Swapping side chains on an antibody against a lipoyl-binding domain

The target is a lipoyl-binding domain-containing protein from Pseudomonadota: MATEIIIPSDLWEGDEESVITAWLADDGAQVKEGALIAEIMTAKVQHEISAPASGTLSIAKEQDAIVAKGYVIGTIE

The starting antibody Fv has heavy (HC) and light (LC) chains, each numbered sequentially: VH: QVQLVQSGAEVKKPGASVKVSCKAFGYTFTDYFIHWVRQAPGQGLEWVGWIMPSVGRTNYAQKFQGRVTMTRDTSISTAYMELSRLRSDDTAVYYCARKAGGDIALGIWGQGTMVTVSS VL: DIQMTQSPSSVSASVGDRVTIACRASESVLLDLNWYQQRPGKAPQLLIYAADNLHSGVPSRFSGSGSGTDFTLTINSLQPEDFATYYCQQTWSLPWTFGGGTKLEIK

All structures and changes in binding here are computed predictions, not laboratory measurements.

1. What happens with HC T30F and HC I104W? The threonine grazes target A43, and the isoleucine rests on target I66 and Y71. The pair is predicted to be damaging, so the start remains the template, the best design so far. Phenylalanine meets A43, but tryptophan trades I66 and Y71 for target A68, perhaps too bulky for the original spot.

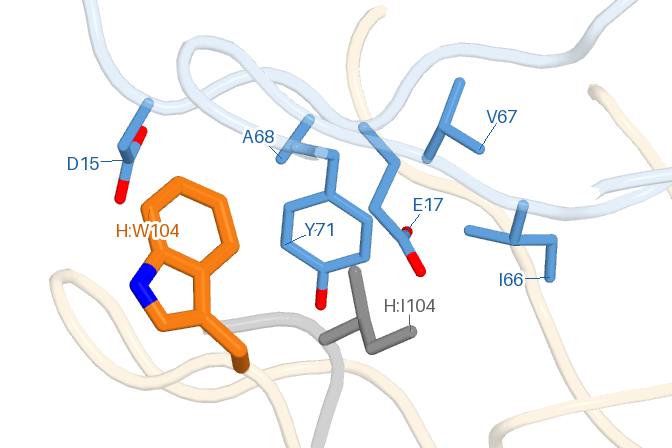
HC I104W (old side chain gray, new orange) with target I66, A68 and Y71 (blue). In every panel, a dashed line is a polar contact in that particular model; only those that persist from model to model count as bonds in the text.

2. How do HC F33Y and HC M52V fare? The phenylalanine covers target E17 through V19 and I66, while the methionine spans target M41 through A43. By the model, binding becomes far less likely. Tyrosine adds hydrogen bonds to the target backbone, but valine hardly reaches M41 and A43, so lost packing may outweigh them.

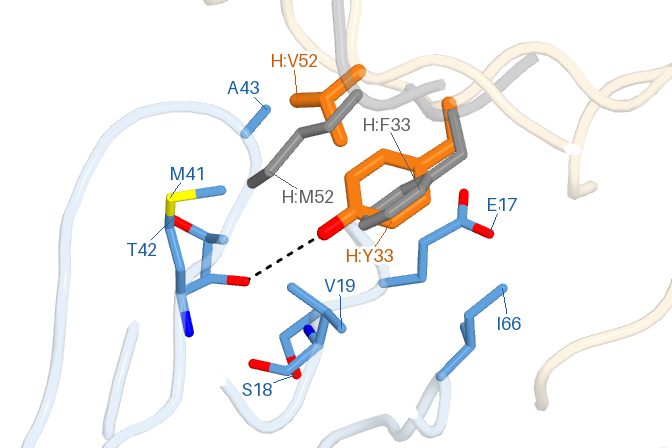
HC F33Y and HC M52V with target E17, V19, M41 and A43.

3. What about HC D31E with HC I104R? The aspartate skims target E16 and A43; the isoleucine contacts target I66 and Y71. This variant is predicted to be less likely to bind. Glutamate sits near E16, probably repelling it, and arginine hydrogen-bonds to Y71 but abandons the hydrophobic I66.

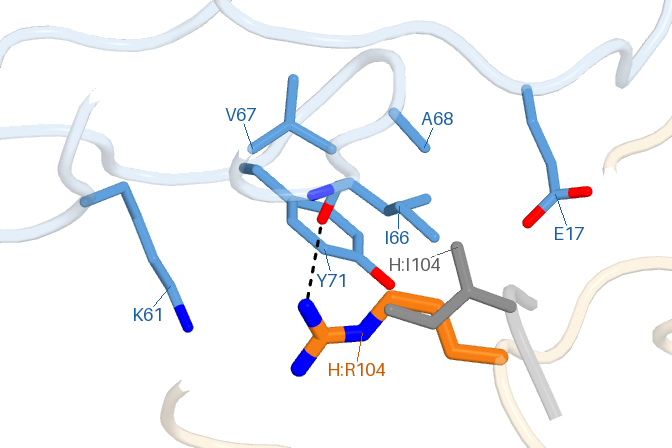
HC I104R with target I66 and Y71.

4. What follows from HC S54K and LC L94W? The serine hydrogen-bonds to the backbone of target A43, and the leucine lies against target D64 and A65. The predicted damage is severe. The model cannot place the antibody reliably, so crowding by the larger side chains is only a guess.

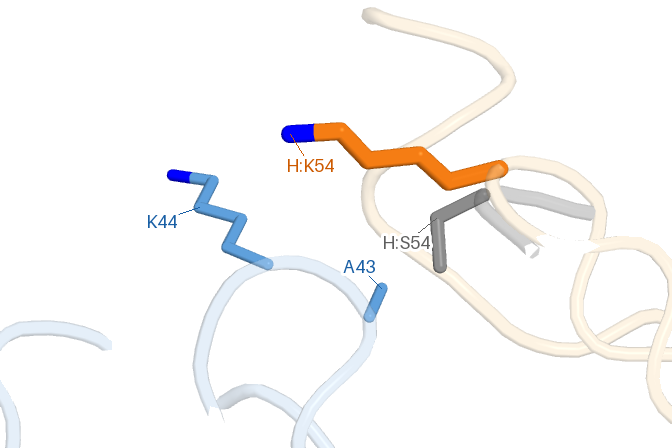
HC S54K with target A43 and K44.

5. How about HC R57T and HC D103L? The arginine touches target T21 and forms a salt bridge with target D64; the aspartate hydrogen-bonds to target Y71. Modelled binding is much less likely. No dependable arrangement emerges, possibly because both polar links are disturbed together.

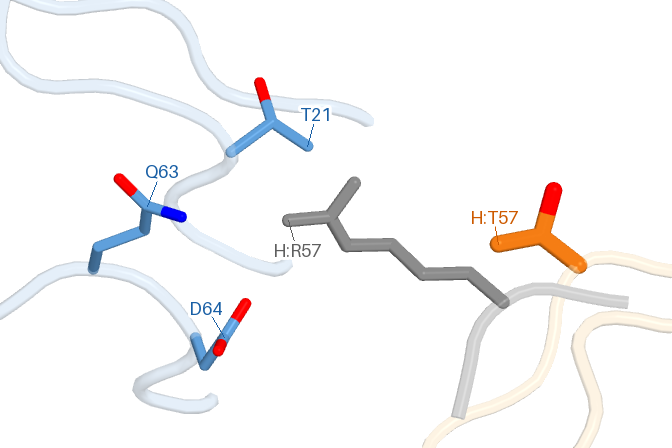
HC R57T with target T21 and D64.

6. What do LC D32E and LC W92F do? The aspartate pairs with target K61, while the tryptophan leans on target A60 and K61. The swaps are predicted to be advantageous and enter the template. Those contacts survive, and the longer glutamate also reaches target Y71, which may help, though either swap could be responsible.

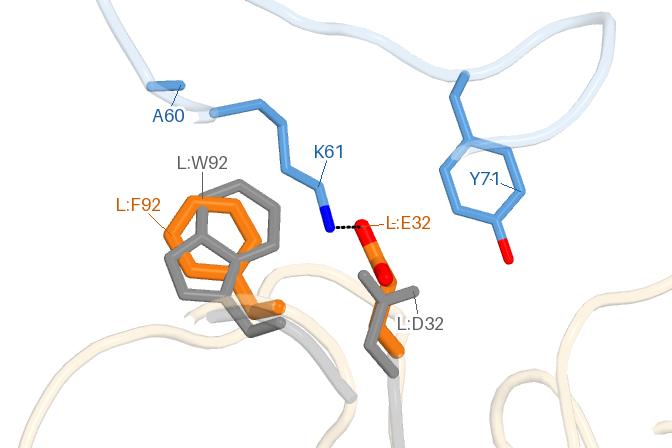
LC W92F and LC D32E with target A60, K61 and Y71.

7. Where do HC F33Y and LC W96P lead? Both original rings touch target I66, and the phenylalanine also lines target E17 through V19. The model finds this round highly damaging. Tyrosine bonds to the backbone of target M41, but neither new residue holds I66, and uncovering it is a plausible cost.

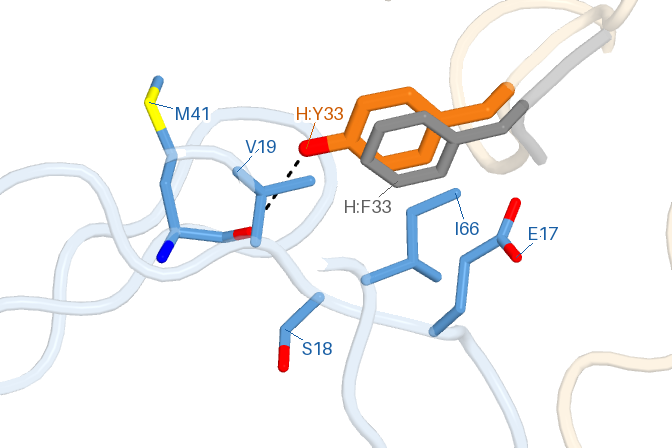
HC F33Y with target E17, V19, M41 and I66.

8. What comes of HC W50L and HC K99A? The tryptophan covers target V19, D64 and I66; the lysine forms a salt bridge with target D15 and touches target E17. By the model, the variant is more likely to bind, and it becomes the template. Leucine retains I66, and alanine only brushes E17. HC G102 gains a backbone hydrogen bond to D15, suggesting that the extra room lets its loop settle.

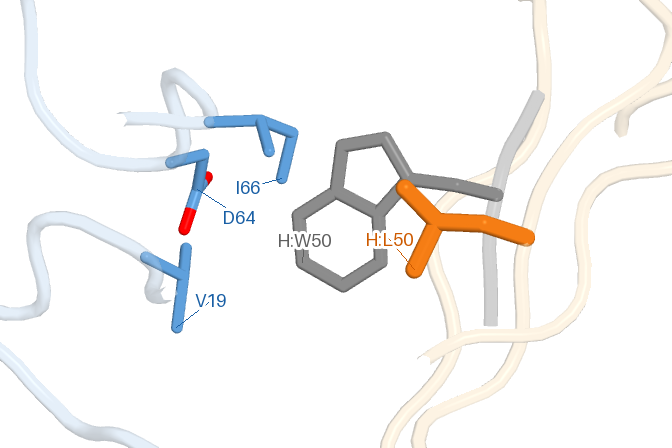
HC W50L with target V19, D64 and I66.

9. How does the template respond to HC R57Y and LC E32L? The old residues form salt bridges with target D64 and K61, respectively. The predicted chance of binding falls sharply. Tyrosine hydrogen-bonds to D64 and leucine still touches K61, but these neutral contacts apparently cannot replace the charge pairs.

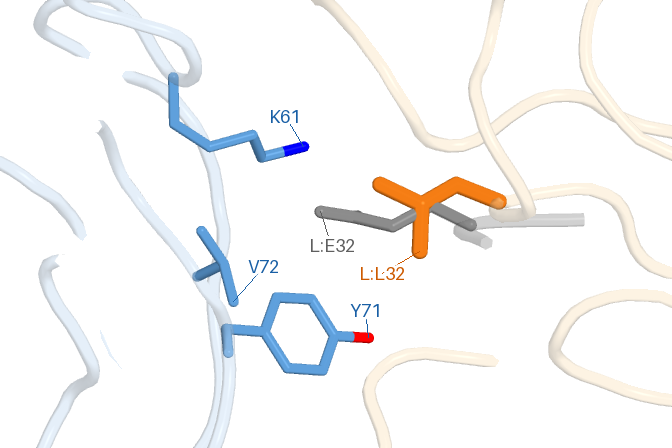
LC E32L with target K61 and Y71.

10. What if LC E32F comes with LC F92D? The glutamate pairs with target K61 and touches target Y71; the phenylalanine rests on target A60 and K61. This is predicted to be very damaging. The new ring keeps K61 and Y71 contact, and aspartate takes over the salt bridge, so the acid's location may matter. HC S54 also loses target A43.

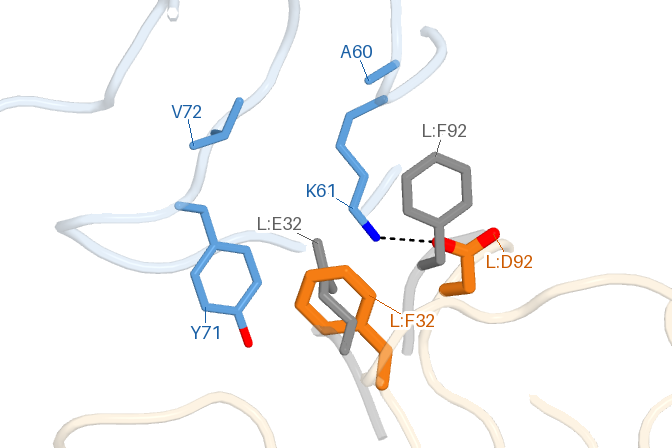
LC E32F and LC F92D with target A60, K61 and Y71.

11. Do HC I104V and LC F92W change anything? The isoleucine now spans target I66, V67, A68 and Y71, and the phenylalanine meets target A60 and K61. The pair is predicted to be tolerated, with no real gain, so the template stays. Valine gives up only A68 and tryptophan keeps both partners, which probably explains the tie.

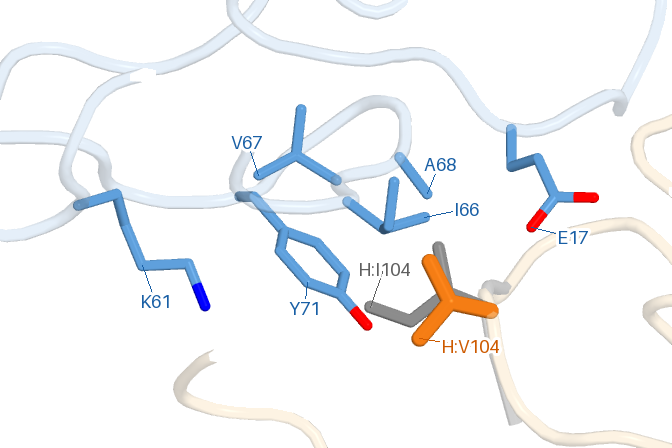
HC I104V with target I66, V67, A68 and Y71.

12. What is the effect of HC Y32V and HC I104W? The tyrosine hydrogen-bonds to target D15 and lies against target E16; the isoleucine occupies the patch around target I66. The model rates binding far less likely and offers no trustworthy pose. Losing the tyrosine may compound the crowding suspected in round 1.

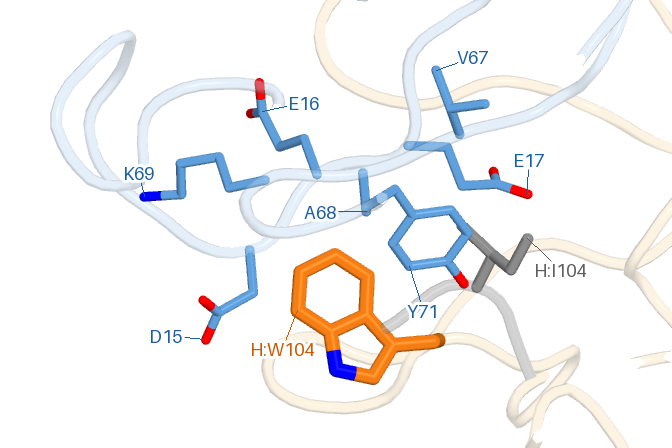
HC I104W with target V67, A68 and Y71.

13. And HC L50W with HC I104V? Both old residues touch target I66, with the isoleucine extending to target V67, A68 and Y71. Predicted binding is essentially unchanged, and the template stands. Tryptophan regains target V19 and D64, while valine loses A68. HC position 50 seems permissive, hinting that HC K99A mattered in round 8, though it is never tried alone.

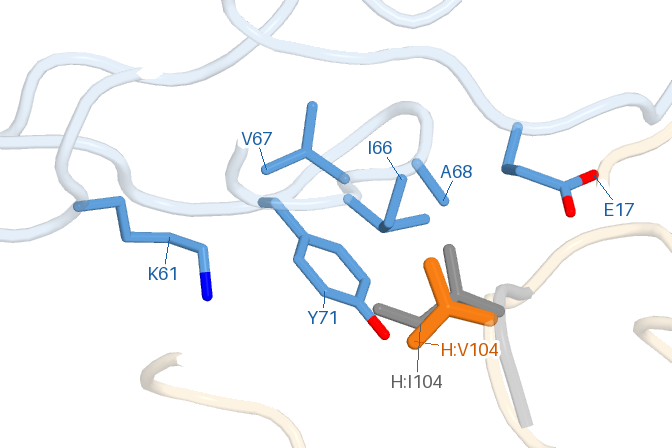
HC I104V with target I66, A68 and Y71.

14. How do HC D103G and LC F92I compare? The aspartate hydrogen-bonds to target Y71, and the phenylalanine contacts target A60 and K61. The model judges the pair advantageous, and both join the template. Isoleucine keeps K61, while glycine makes little contact. The backbone of HC I104 now bonds to Y71, perhaps helped by a more flexible neighbor.

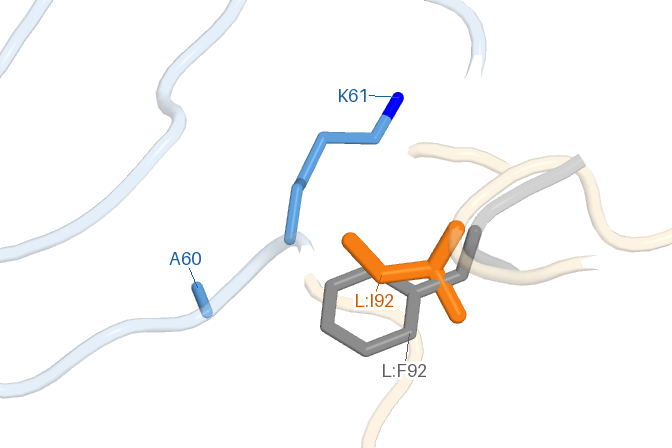
LC F92I with target A60 and K61.

15. What results from HC Y32D and HC S54D? The tyrosine engages target D15 and E16, and the serine bonds to target A43. Binding is much less likely, by the model. HC D32 scarcely reaches the target, and HC D54 shifts to target K44. Lost hydrogen bonds and added negative charge near an acidic loop are likely causes.

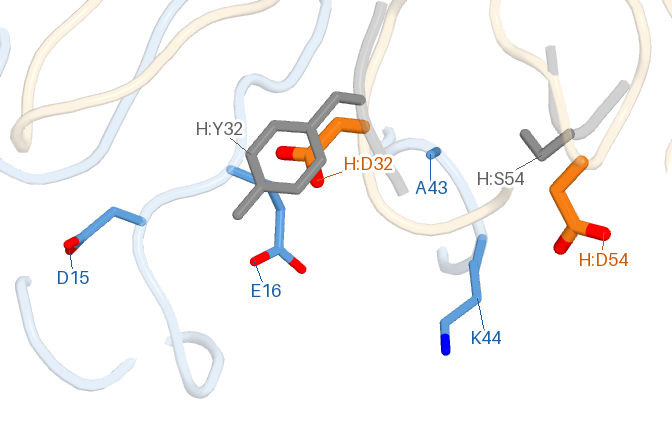
HC S54D and HC Y32D with target D15, E16, A43 and K44.

The best design is the round 14 template, carrying HC W50L, K99A and D103G with LC D32E and W92I. It is predicted to be far more likely to bind than the start, with a confidently modelled interface: VH: QVQLVQSGAEVKKPGASVKVSCKAFGYTFTDYFIHWVRQAPGQGLEWVGLIMPSVGRTNYAQKFQGRVTMTRDTSISTAYMELSRLRSDDTAVYYCARAAGGGIALGIWGQGTMVTVSS VL: DIQMTQSPSSVSASVGDRVTIACRASESVLLELNWYQQRPGKAPQLLIYAADNLHSGVPSRFSGSGSGTDFTLTINSLQPEDFATYYCQQTISLPWTFGGGTKLEIK

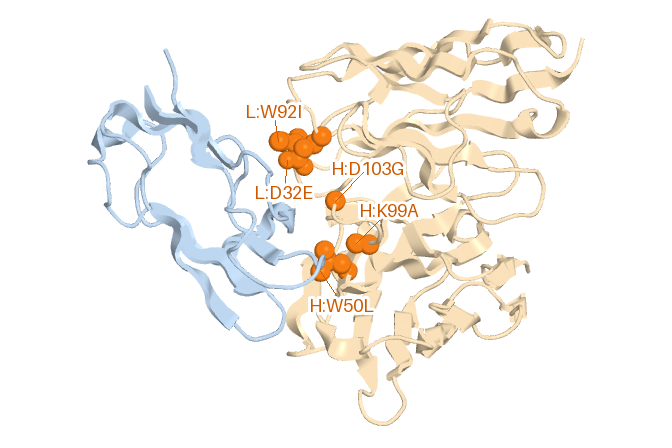
The final complex, with the target pale blue, the binder pale orange and side chains that differ from the start as orange spheres.

What does this target want? Since the swaps come in pairs, single-position preferences are inferences. The predictions favor hydrophobic cover over target V19, I66 and Y71, shared among HC F33, LC W96, leucine or tryptophan at HC 50, and isoleucine or valine at HC 104. Around that, they favor salt bridges from HC R57 to target D64 and LC E32 to target K61, hydrogen bonds from HC Y32 to target D15 and HC S54 to target A43, and HC M52 reaching target M41. Small residues suit HC 99 and 103, and a hydrophobic one suits LC 92. The predictions disfavor tryptophan or arginine at HC 104, tyrosine at HC 33, charge at HC 54, neutralizing the salt bridges, and new acids beside target D15 and E16.